Student: The target is UPF0235 protein ENW02_01450, from a Candidatus Woesearchaeota archaeon: MKIVTVKIKPNASETKILSQNENKLEVAVAAPPEQNKANIELLKFLTKHFKSKVKIIRGLHSREKIIKID

The starting binder is an antibody Fv: VH: QVQLQQSGTELKKPGASVKISCKATGYTVTKHDMEWIKQRPGHGLEWIGEIHLLFDYINYNENFKGKATFTANTSSNTVYMQLSSLTSEDSAVYYCARFSNDSVFDYWGQGTLVTVSA VL: DIVMTQSQKFMSTSVGDRVSVTCKASQNIGNNLAWYQEKPGQSPKTLIYSASKRFSGVPDRFTGSASGTDFTLTITNVQSEDLAEYFCQQSDETPFTFGGGTKLEIK

Here is the predicted structure of the unmutated complex.
Amino acid sequence: MKIVTVKIKPNASETKILSQNENKLEVAVAAPPEQNKANIELLKFLTKHFKSKVKIIRGLHSREKIIKID
Amino acid sequence: QVQLQQSGTELKKPGASVKISCKATGYTVTKHDMEWIKQRPGHGLEWIGEIHLLFDYINYNENFKGKATFTANTSSNTVYMQLSSLTSEDSAVYYCARFSNDSVFDYWGQGTLVTVSA
Amino acid sequence: DIVMTQSQKFMSTSVGDRVSVTCKASQNIGNNLAWYQEKPGQSPKTLIYSASKRFSGVPDRFTGSASGTDFTLTITNVQSEDLAEYFCQQSDETPFTFGGGTKLEIK
């Protein structure tokens, strides 16, 4: 449905949106980058934020990710 | 002790398909990407793509889209790569490898030789 | 795609010597560089990650270094078991790409 670019800042004290425009988000993530933890927290947060299924489609190991929102 | 055990040598005719298995022991395949690499003499190593099961994530090298397909059986801790519409250009050794949290291929399978000949 | 160039395809040395295997990236990749060793009849093994960090169990005679886009694997006190092909690989962006390899022979 919708494609957004998400830049993450892991190891934050809380998970929140730092900035947003039409196709780009910057998100603080309250989890370390290791062992899938930041990705799990990000997807959990974005699912709640958009009230929709979200999926990482590119940049799984990158701080800049391409995410599909249904 | 992490190990990746691949299926054995394949001899195929042009136009056939082949499915290579990569069974992991010492860790759960859902926790790391599995990488696939092609090695031909004179052509070096070529990254085919990766799969991460926890995130339902697959990223194919553009050169292998339509050629390679990744699947898995998590109950057997095994990842598969199928190569379709085989040609002589597909004759190679194929490796699976685990992508570590340190962004390196830390464990490699033993390789699977695929030979495509008429 | 990022091109990784190993300009020396073949090198010959003797036990106890020092050799350097070089690798150049076509763009800045930071420290996202690994070195692998492939011995005859064996699959690749990890030597170096993050450009300069030794993987577990790798002898300290193997060291990695970087200057800009130029990366070097240095082997001191070369041993007979170091007979292998050495590959660099970048992990900065997909598709991940490898150098063409450098075959090291030991006299």

Where do they meet?

Tutor: The site spans a target loop around Asn36, a helix bearing Asn39, Ile40 and Leu43, a strand from Lys55 to Arg58, and a loop from Gly59 to His61. The binder's CDR-H2 covers much of it, while CDR-H1 reaches Asn36 and His61, and CDR-H3 also meets His61. Binder residues carry a VH or VL label, and unlabelled residues are the target's. Numbering is sequential along each chain. All structures and binding changes here are computed, not measured.

Student: The first variant pairs VH S103Q in CDR-H3 with VL F96Y in CDR-L3. Neither old residue keeps contact with the target. Would it lose grip?

Tutor: No, its predicted grip tightens, making it the incumbent, the design that edits build on and are compared with. Both new side chains graze His61. They may help enclose its ring, though their contributions can't be separated.

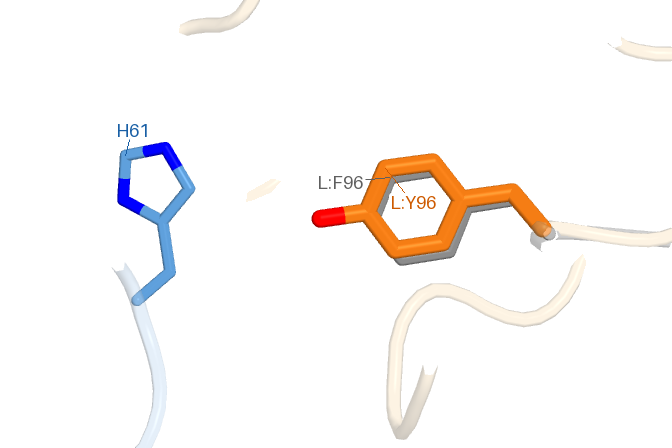
VL F96Y is shown near His61, with the old side chain gray, the new one orange and target residues blue. Each close-up shows one of several predicted models, with close polar atoms joined by dashes; some don't hold up in repeat predictions, and the text doesn't count them.

Student: VH Asp56 forms a salt bridge and a backbone hydrogen bond with Lys55, and VH Phe99 rests against His61. Is a variant with VH D56Y and VH F99L worse at binding than the incumbent?

Tutor: Yes, it is predicted to be worse. VH Leu99 still meets His61, but VH Tyr56 only brushes Lys55. Losing the charge pair is a plausible cost, as is losing the ring beside His61.

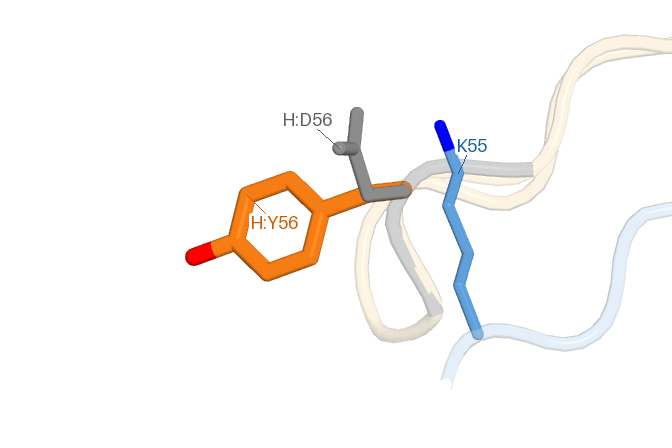
VH D56Y is shown with Lys55.

Student: In CDR-H3, VH Phe99 sits against His61 and VH Asn101 grazes Gln35. Give me a call on VH F99H with VH N101F: keep, cut, or indifferent?

Tutor: Cut; predicted binding worsens. VH His99 stays against His61, and VH Phe101 gains contact with Asn36, so the contacts don't explain the decline.

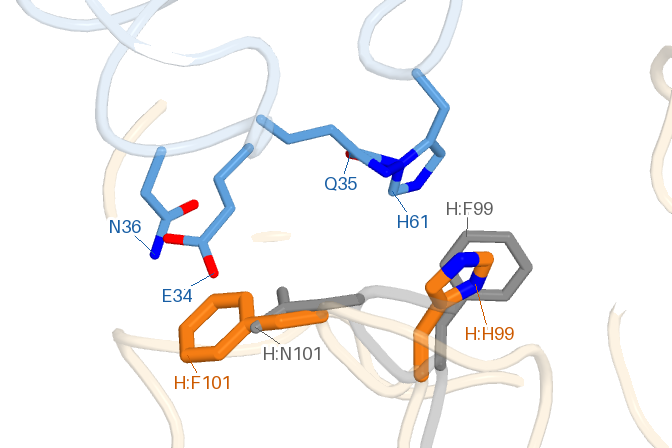
VH F99H and VH N101F appear with Glu34, Gln35, Asn36 and His61.

Student: VH Phe55 in CDR-H2 nestles among Asn36, Asn39, Ile40, Leu43 and Leu60, while VL Tyr96 skims His61. Is VH F55Y with VL Y96R harmful or helpful?

Tutor: Very harmful, the prediction suggests. VH Tyr55 adds a hydrogen bond to Asn36 but loses Ile40, and VL Arg96 skims His61. The hydroxyl may suit this partly greasy patch poorly, or the new charge may be unwelcome.

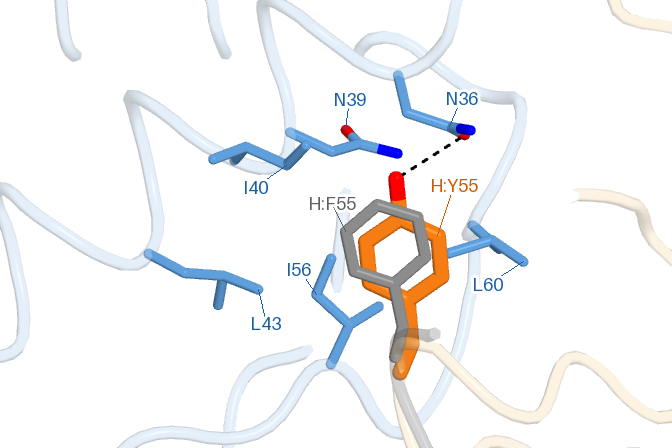
VH F55Y is shown among Asn36, Asn39, Ile40, Leu43, Ile56 and Leu60.

Student: VH Tyr57 in CDR-H2 lies across Ile56, Ile57, Arg58 and Leu60 and hydrogen-bonds to the Gly59 backbone. VH Phe99 meets His61. How would you characterise the impact of VH Y57S with VH F99T on the bound state?

Tutor: The modelled bound state is greatly destabilised. No reliable binding arrangement emerges, so the new contacts are unknown. Replacing two rings with small polar side chains probably removes too much packing surface.

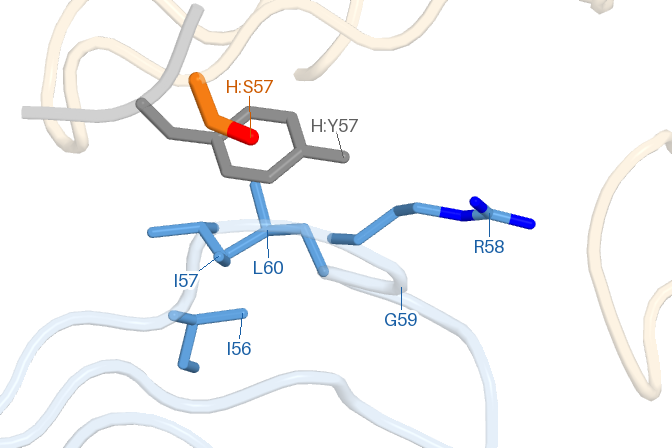
VH Y57S is shown beside Ile56 through Leu60.

Student: What consequence do VH F99T and VH N101Y have for binding, given that the old residues lean on His61 and graze Gln35, respectively?

Tutor: Predicted binding becomes much weaker. VH Thr99 has no lasting contact, although VH Tyr101 settles against Gln35 and VH Gln103 against His61. Threonine seems too short to replace the ring, and the neighbouring gains apparently don't compensate.

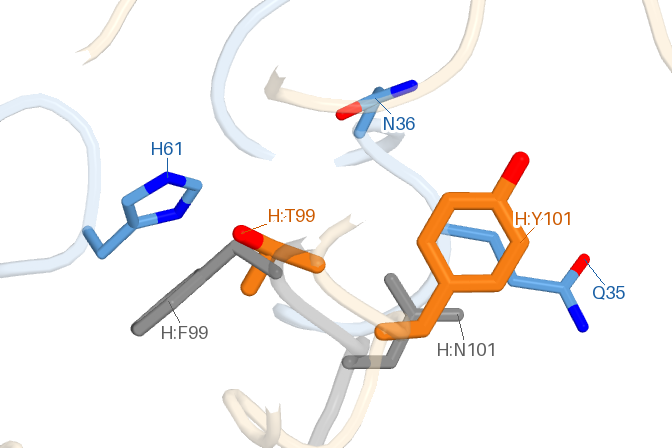
VH N101Y and VH F99T appear with Gln35, Asn36 and His61.

Student: VH F99T with VL Y96F changes a firm and a faint contact with His61, restoring the original VL. Would this variant lose grip?

Tutor: Yes, its computed grip loosens sharply. Neither new residue holds contact with the target, though VH Gln103 again rests on His61. VH F99T is the shared suspect in these three variants, but none tests it alone.

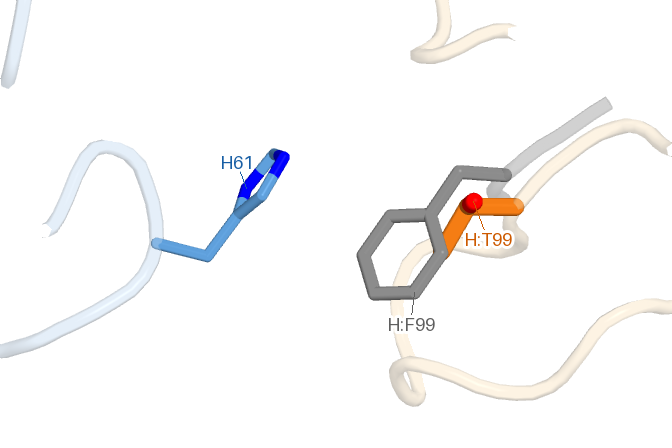
VH F99T is shown with His61.

Student: VH Leu54, initially against Ile40, touches Asn36 in the incumbent. VH Tyr57 spans Ile56 to Leu60. Does VH L54S with VH Y57H bind worse?

Tutor: Yes, far worse in the prediction, with no trustworthy placement on the target. Both replacements are smaller and more polar, which may deprive CDR-H2 of the hydrophobic surface that seats it.

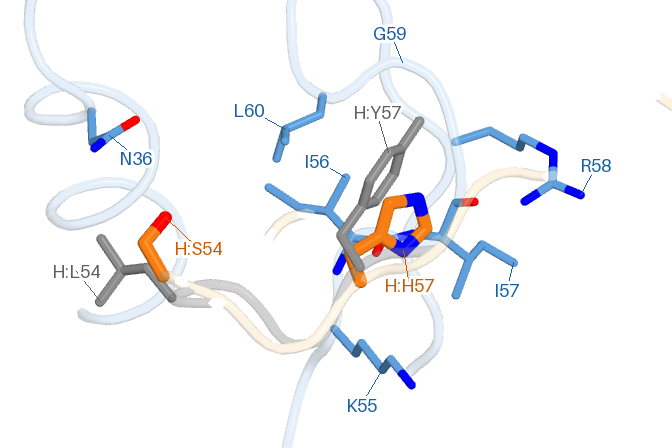
VH Y57H and VH L54S, laid onto the earlier design's pose, appear with Asn36 and Lys55 through Leu60.

Student: VH Asp33 in CDR-H1 touches and hydrogen-bonds to His61. VH Asn101 grazes Gln35, and VH Gln103 grazes His61. What is your call on VH D33S, VH N101K and VH Q103Y: keep, cut, or indifferent?

Tutor: Keep; predicted binding improves, and all three enter the incumbent. VH Ser33 preserves the hydrogen bond, VH Tyr103 presses against His61, and VH Lys101 just reaches Glu34. A small polar partner plus another ring may suit His61, though no single edit can claim the gain.

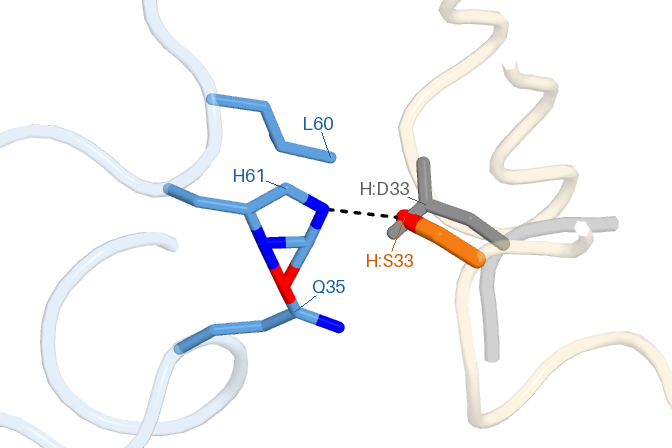
VH D33S is shown with Gln35, Leu60 and His61.

Student: VH Ser33 bonds to His61, VH Leu54 touches Asn36, and VH Phe55 sits between the helix and Leu60. Are VH S33A, VH L54E and VH F55L together harmful or helpful?

Tutor: Strongly harmful, as modelled, and the binder's position becomes uncertain. Alanine cannot make the side-chain hydrogen bond, glutamate puts charge where there was hydrocarbon, and leucine lacks the ring's broad face. Any of these could contribute.

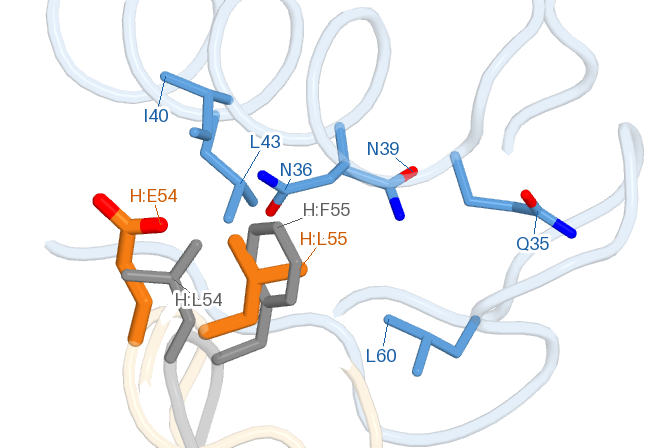
VH F55L and VH L54E appear with Gln35, Asn36, Asn39, Ile40, Leu43 and Leu60.

Student: VH L54F and VH F55H alter those same contacts with Asn36, the helix and Leu60. What is their impact on the bound state?

Tutor: It is predicted to be severely destabilised, leaving no dependable contacts to read. Histidine may be too polar for Ile40, Leu43 and Leu60 despite being aromatic, or VH Phe54 may crowd the loop.

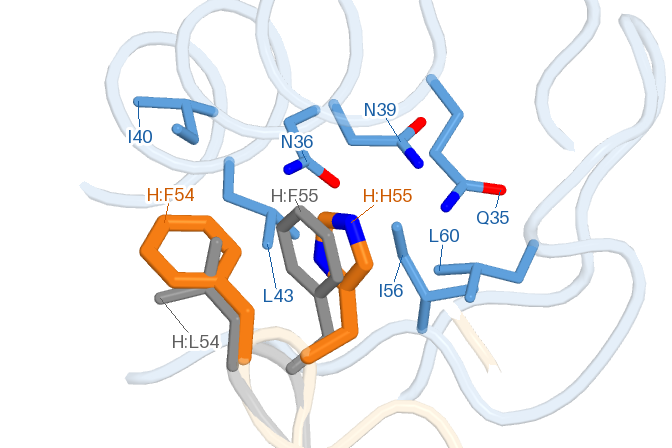
VH F55H and VH L54F, laid onto the earlier design's pose, appear with Gln35, Asn36, Asn39, Ile40, Leu43, Ile56 and Leu60.

Student: In CDR-H3, VH Lys101 brushes Glu34 and VH Asp102 has no regular target partner. What consequence do VH K101Q and VH D102R have?

Tutor: Predicted binding becomes stronger, and both join the incumbent. VH Gln101 lies more fully against Glu34, while VH Arg102 still lacks a partner. Fit may matter more than an opposite charge beside Glu34, or the arginine may act indirectly.

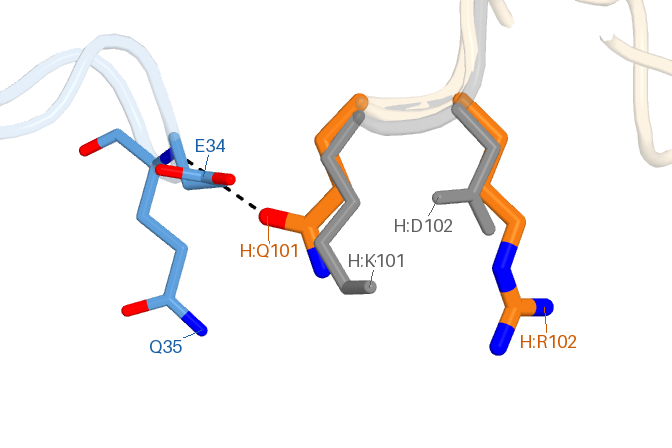
VH K101Q and VH D102R appear with Glu34 and Gln35.

Student: VH Lys31 in CDR-H1 makes a backbone hydrogen bond to Asn36, and VH Ser100 in CDR-H3 makes no lasting contact. Would VH K31H with VH S100N lose grip?

Tutor: No, its grip is expected to tighten, so it becomes the incumbent. VH His31 keeps the backbone bond, and VH Asn100 stays unengaged. Elsewhere, VH Gln101 gains contact with Pro33 and a hydrogen bond to the His61 backbone, while VH Asn59 loses its packing and hydrogen bond with Arg58. The benefit may come from CDR-H3 settling differently.

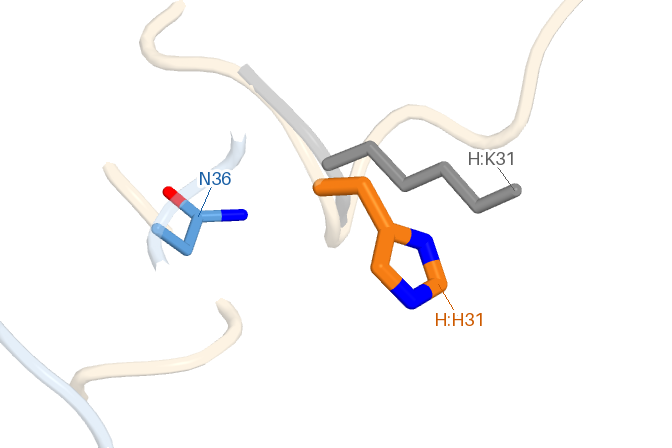
VH K31H is shown with Asn36.

Student: VH Leu54 touches Asn36, VH Asp56 pairs with Lys55, and VH Phe99 meets His61. Is a variant with VH L54W, VH D56G and VH F99R worse than the incumbent?

Tutor: Yes, its predicted binding is far worse. VH Trp54 only skims Ile40, and VH Gly56 keeps the backbone bond without the salt bridge. VH Arg99 touches and hydrogen-bonds to His61, and VH Asn59 regains Arg58, but VH Gln101 loses Pro33. The lost packing and charge pair probably outweigh the gains.

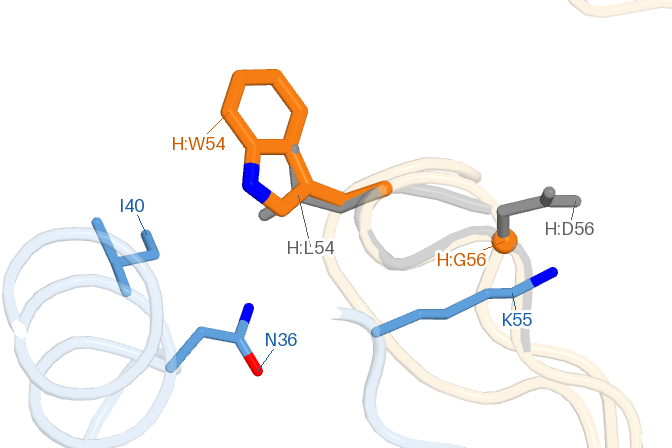
VH D56G and VH L54W appear with Asn36, Ile40 and Lys55.

Student: VH Tyr57 lies along the strand and now bonds to the backbones of both Gly59 and Leu60. VH Asn59 grazes Arg58. Keep, cut, or indifferent on VH Y57F with VH N59L?

Tutor: Cut; computed binding worsens. VH Phe57 retains the packing but neither hydrogen bond, VH Leu59 still grazes Arg58, and VH Gln101 loses Pro33. This suggests the tyrosine hydroxyl matters, though the second edit may share the blame.

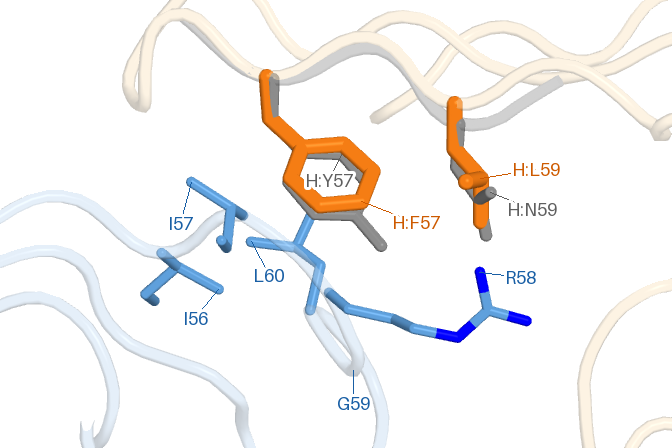
VH Y57F and VH N59L appear beside Ile56 through Leu60.

Student: His61 is touched lightly by VH Glu50 in CDR-H2 and by VL Tyr96, and more fully by VH Phe99. Are VH E50D, VH F99G and VL Y96K harmful or helpful?

Tutor: Very harmful, by the prediction. VH Asp50 and VL Lys96 keep faint contact with His61, but VH Gly99 loses it. VH Gln101 also loses Pro33 and its bond to His61. Glycine probably leaves a gap and may loosen CDR-H3.

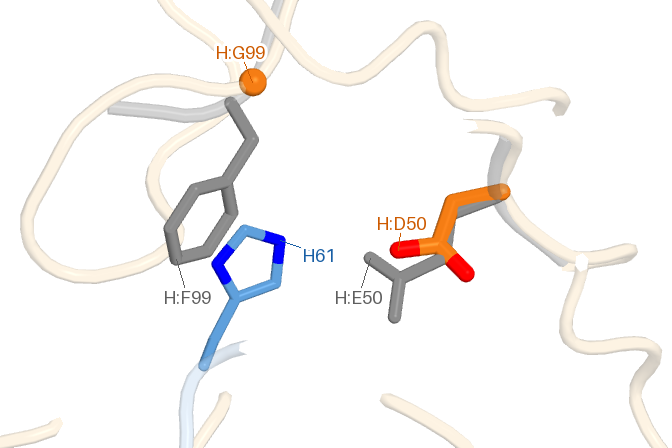
VH E50D and VH F99G appear with His61.

Student: VH Glu50 skims His61, and VH Tyr57 covers Ile56 to Leu60. How do VH E50Q and VH Y57V affect the bound state?

Tutor: The computed bound state is heavily destabilised. VH Val57 retains only Leu60, and VH Gln50 brushes Leu60 and His61. VL Tyr96 gains packing against His61, but VH Ser33 loses its hydrogen bond there. Valine seems too short to reach the strand.

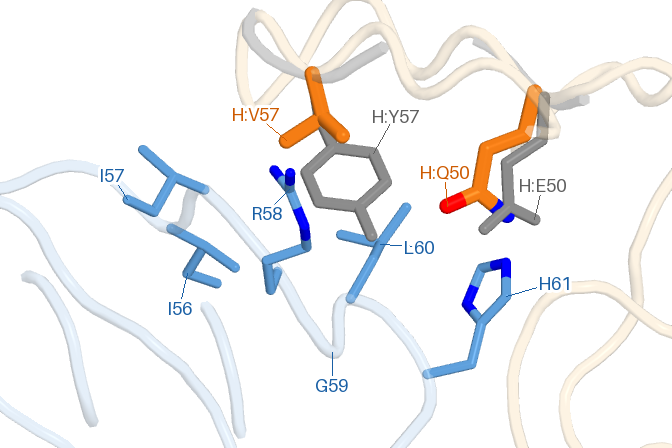
VH Y57V and VH E50Q appear beside Ile56 through His61.

Student: With VH Tyr57 along that same stretch and VH Phe99 against His61, what consequence do VH Y57T and VH F99Y have?

Tutor: Binding is predicted to become much weaker. VH Thr57 makes a hydrogen bond to the Ile56 backbone but gives up the tyrosine's packing and bonds. VH Tyr99 still rests on His61, so VH Y57T is the likelier cause.

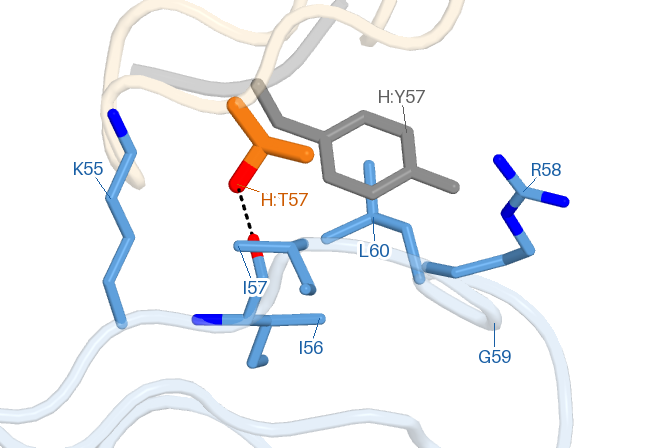
VH Y57T is shown beside Lys55 through Leu60.

Student: Which design comes out best overall?

Tutor: The incumbent carrying VH K31H, D33S, S100N, N101Q, D102R and S103Y, plus VL F96Y, relative to the start. Its predicted binding is far better than the starting design's, and its interface is modelled with confidence.

Its sequence is: VH: QVQLQQSGTELKKPGASVKISCKATGYTVTHHSMEWIKQRPGHGLEWIGEIHLLFDYINYNENFKGKATFTANTSSNTVYMQLSSLTSEDSAVYYCARFNQRYVFDYWGQGTLVTVSA VL: DIVMTQSQKFMSTSVGDRVSVTCKASQNIGNNLAWYQEKPGQSPKTLIYSASKRFSGVPDRFTGSASGTDFTLTITNVQSEDLAEYFCQQSDETPYTFGGGTKLEIK

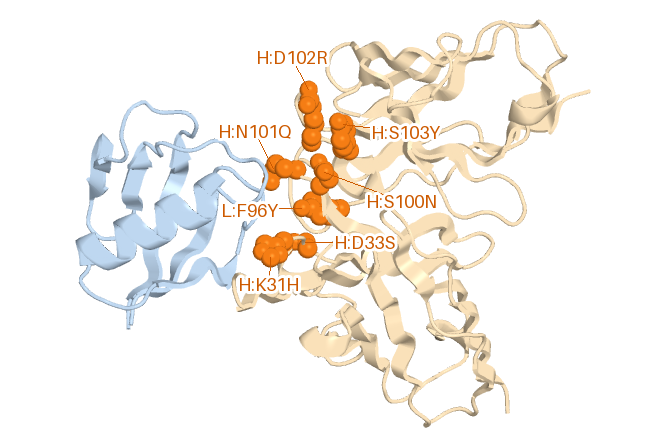
The final complex shows the target in pale blue and the binder in pale orange, with side chains that differ from the start as orange spheres.

Student: So what does this target want from a binder?

Tutor: The predictions favor preserving the CDR-H2 core. VH Phe55 supplies a nonpolar ring between the helix and Leu60, VH Asp56 an acid for Lys55, and VH Tyr57 a ring for the strand with a hydroxyl for the backbone beyond it. VH Leu54 rests against Asn36, which hydrogen-bonds with VH His52 and the backbone of VH His31.

Around His61, they favor the ring of VH Phe99, a small hydrogen-bonding partner in VH Ser33, and a neutral amide in VH Gln101 that also reaches Pro33. The gains come from CDR-H1, CDR-H3 and CDR-L3, including positions with little direct contact.

They disfavor shrinking VH Tyr57 or VH Phe99, making VH Phe55 more polar, and removing the charge of VH Asp56, even when a new contact appears in exchange. Because the edits come in groups, each preference remains an inference.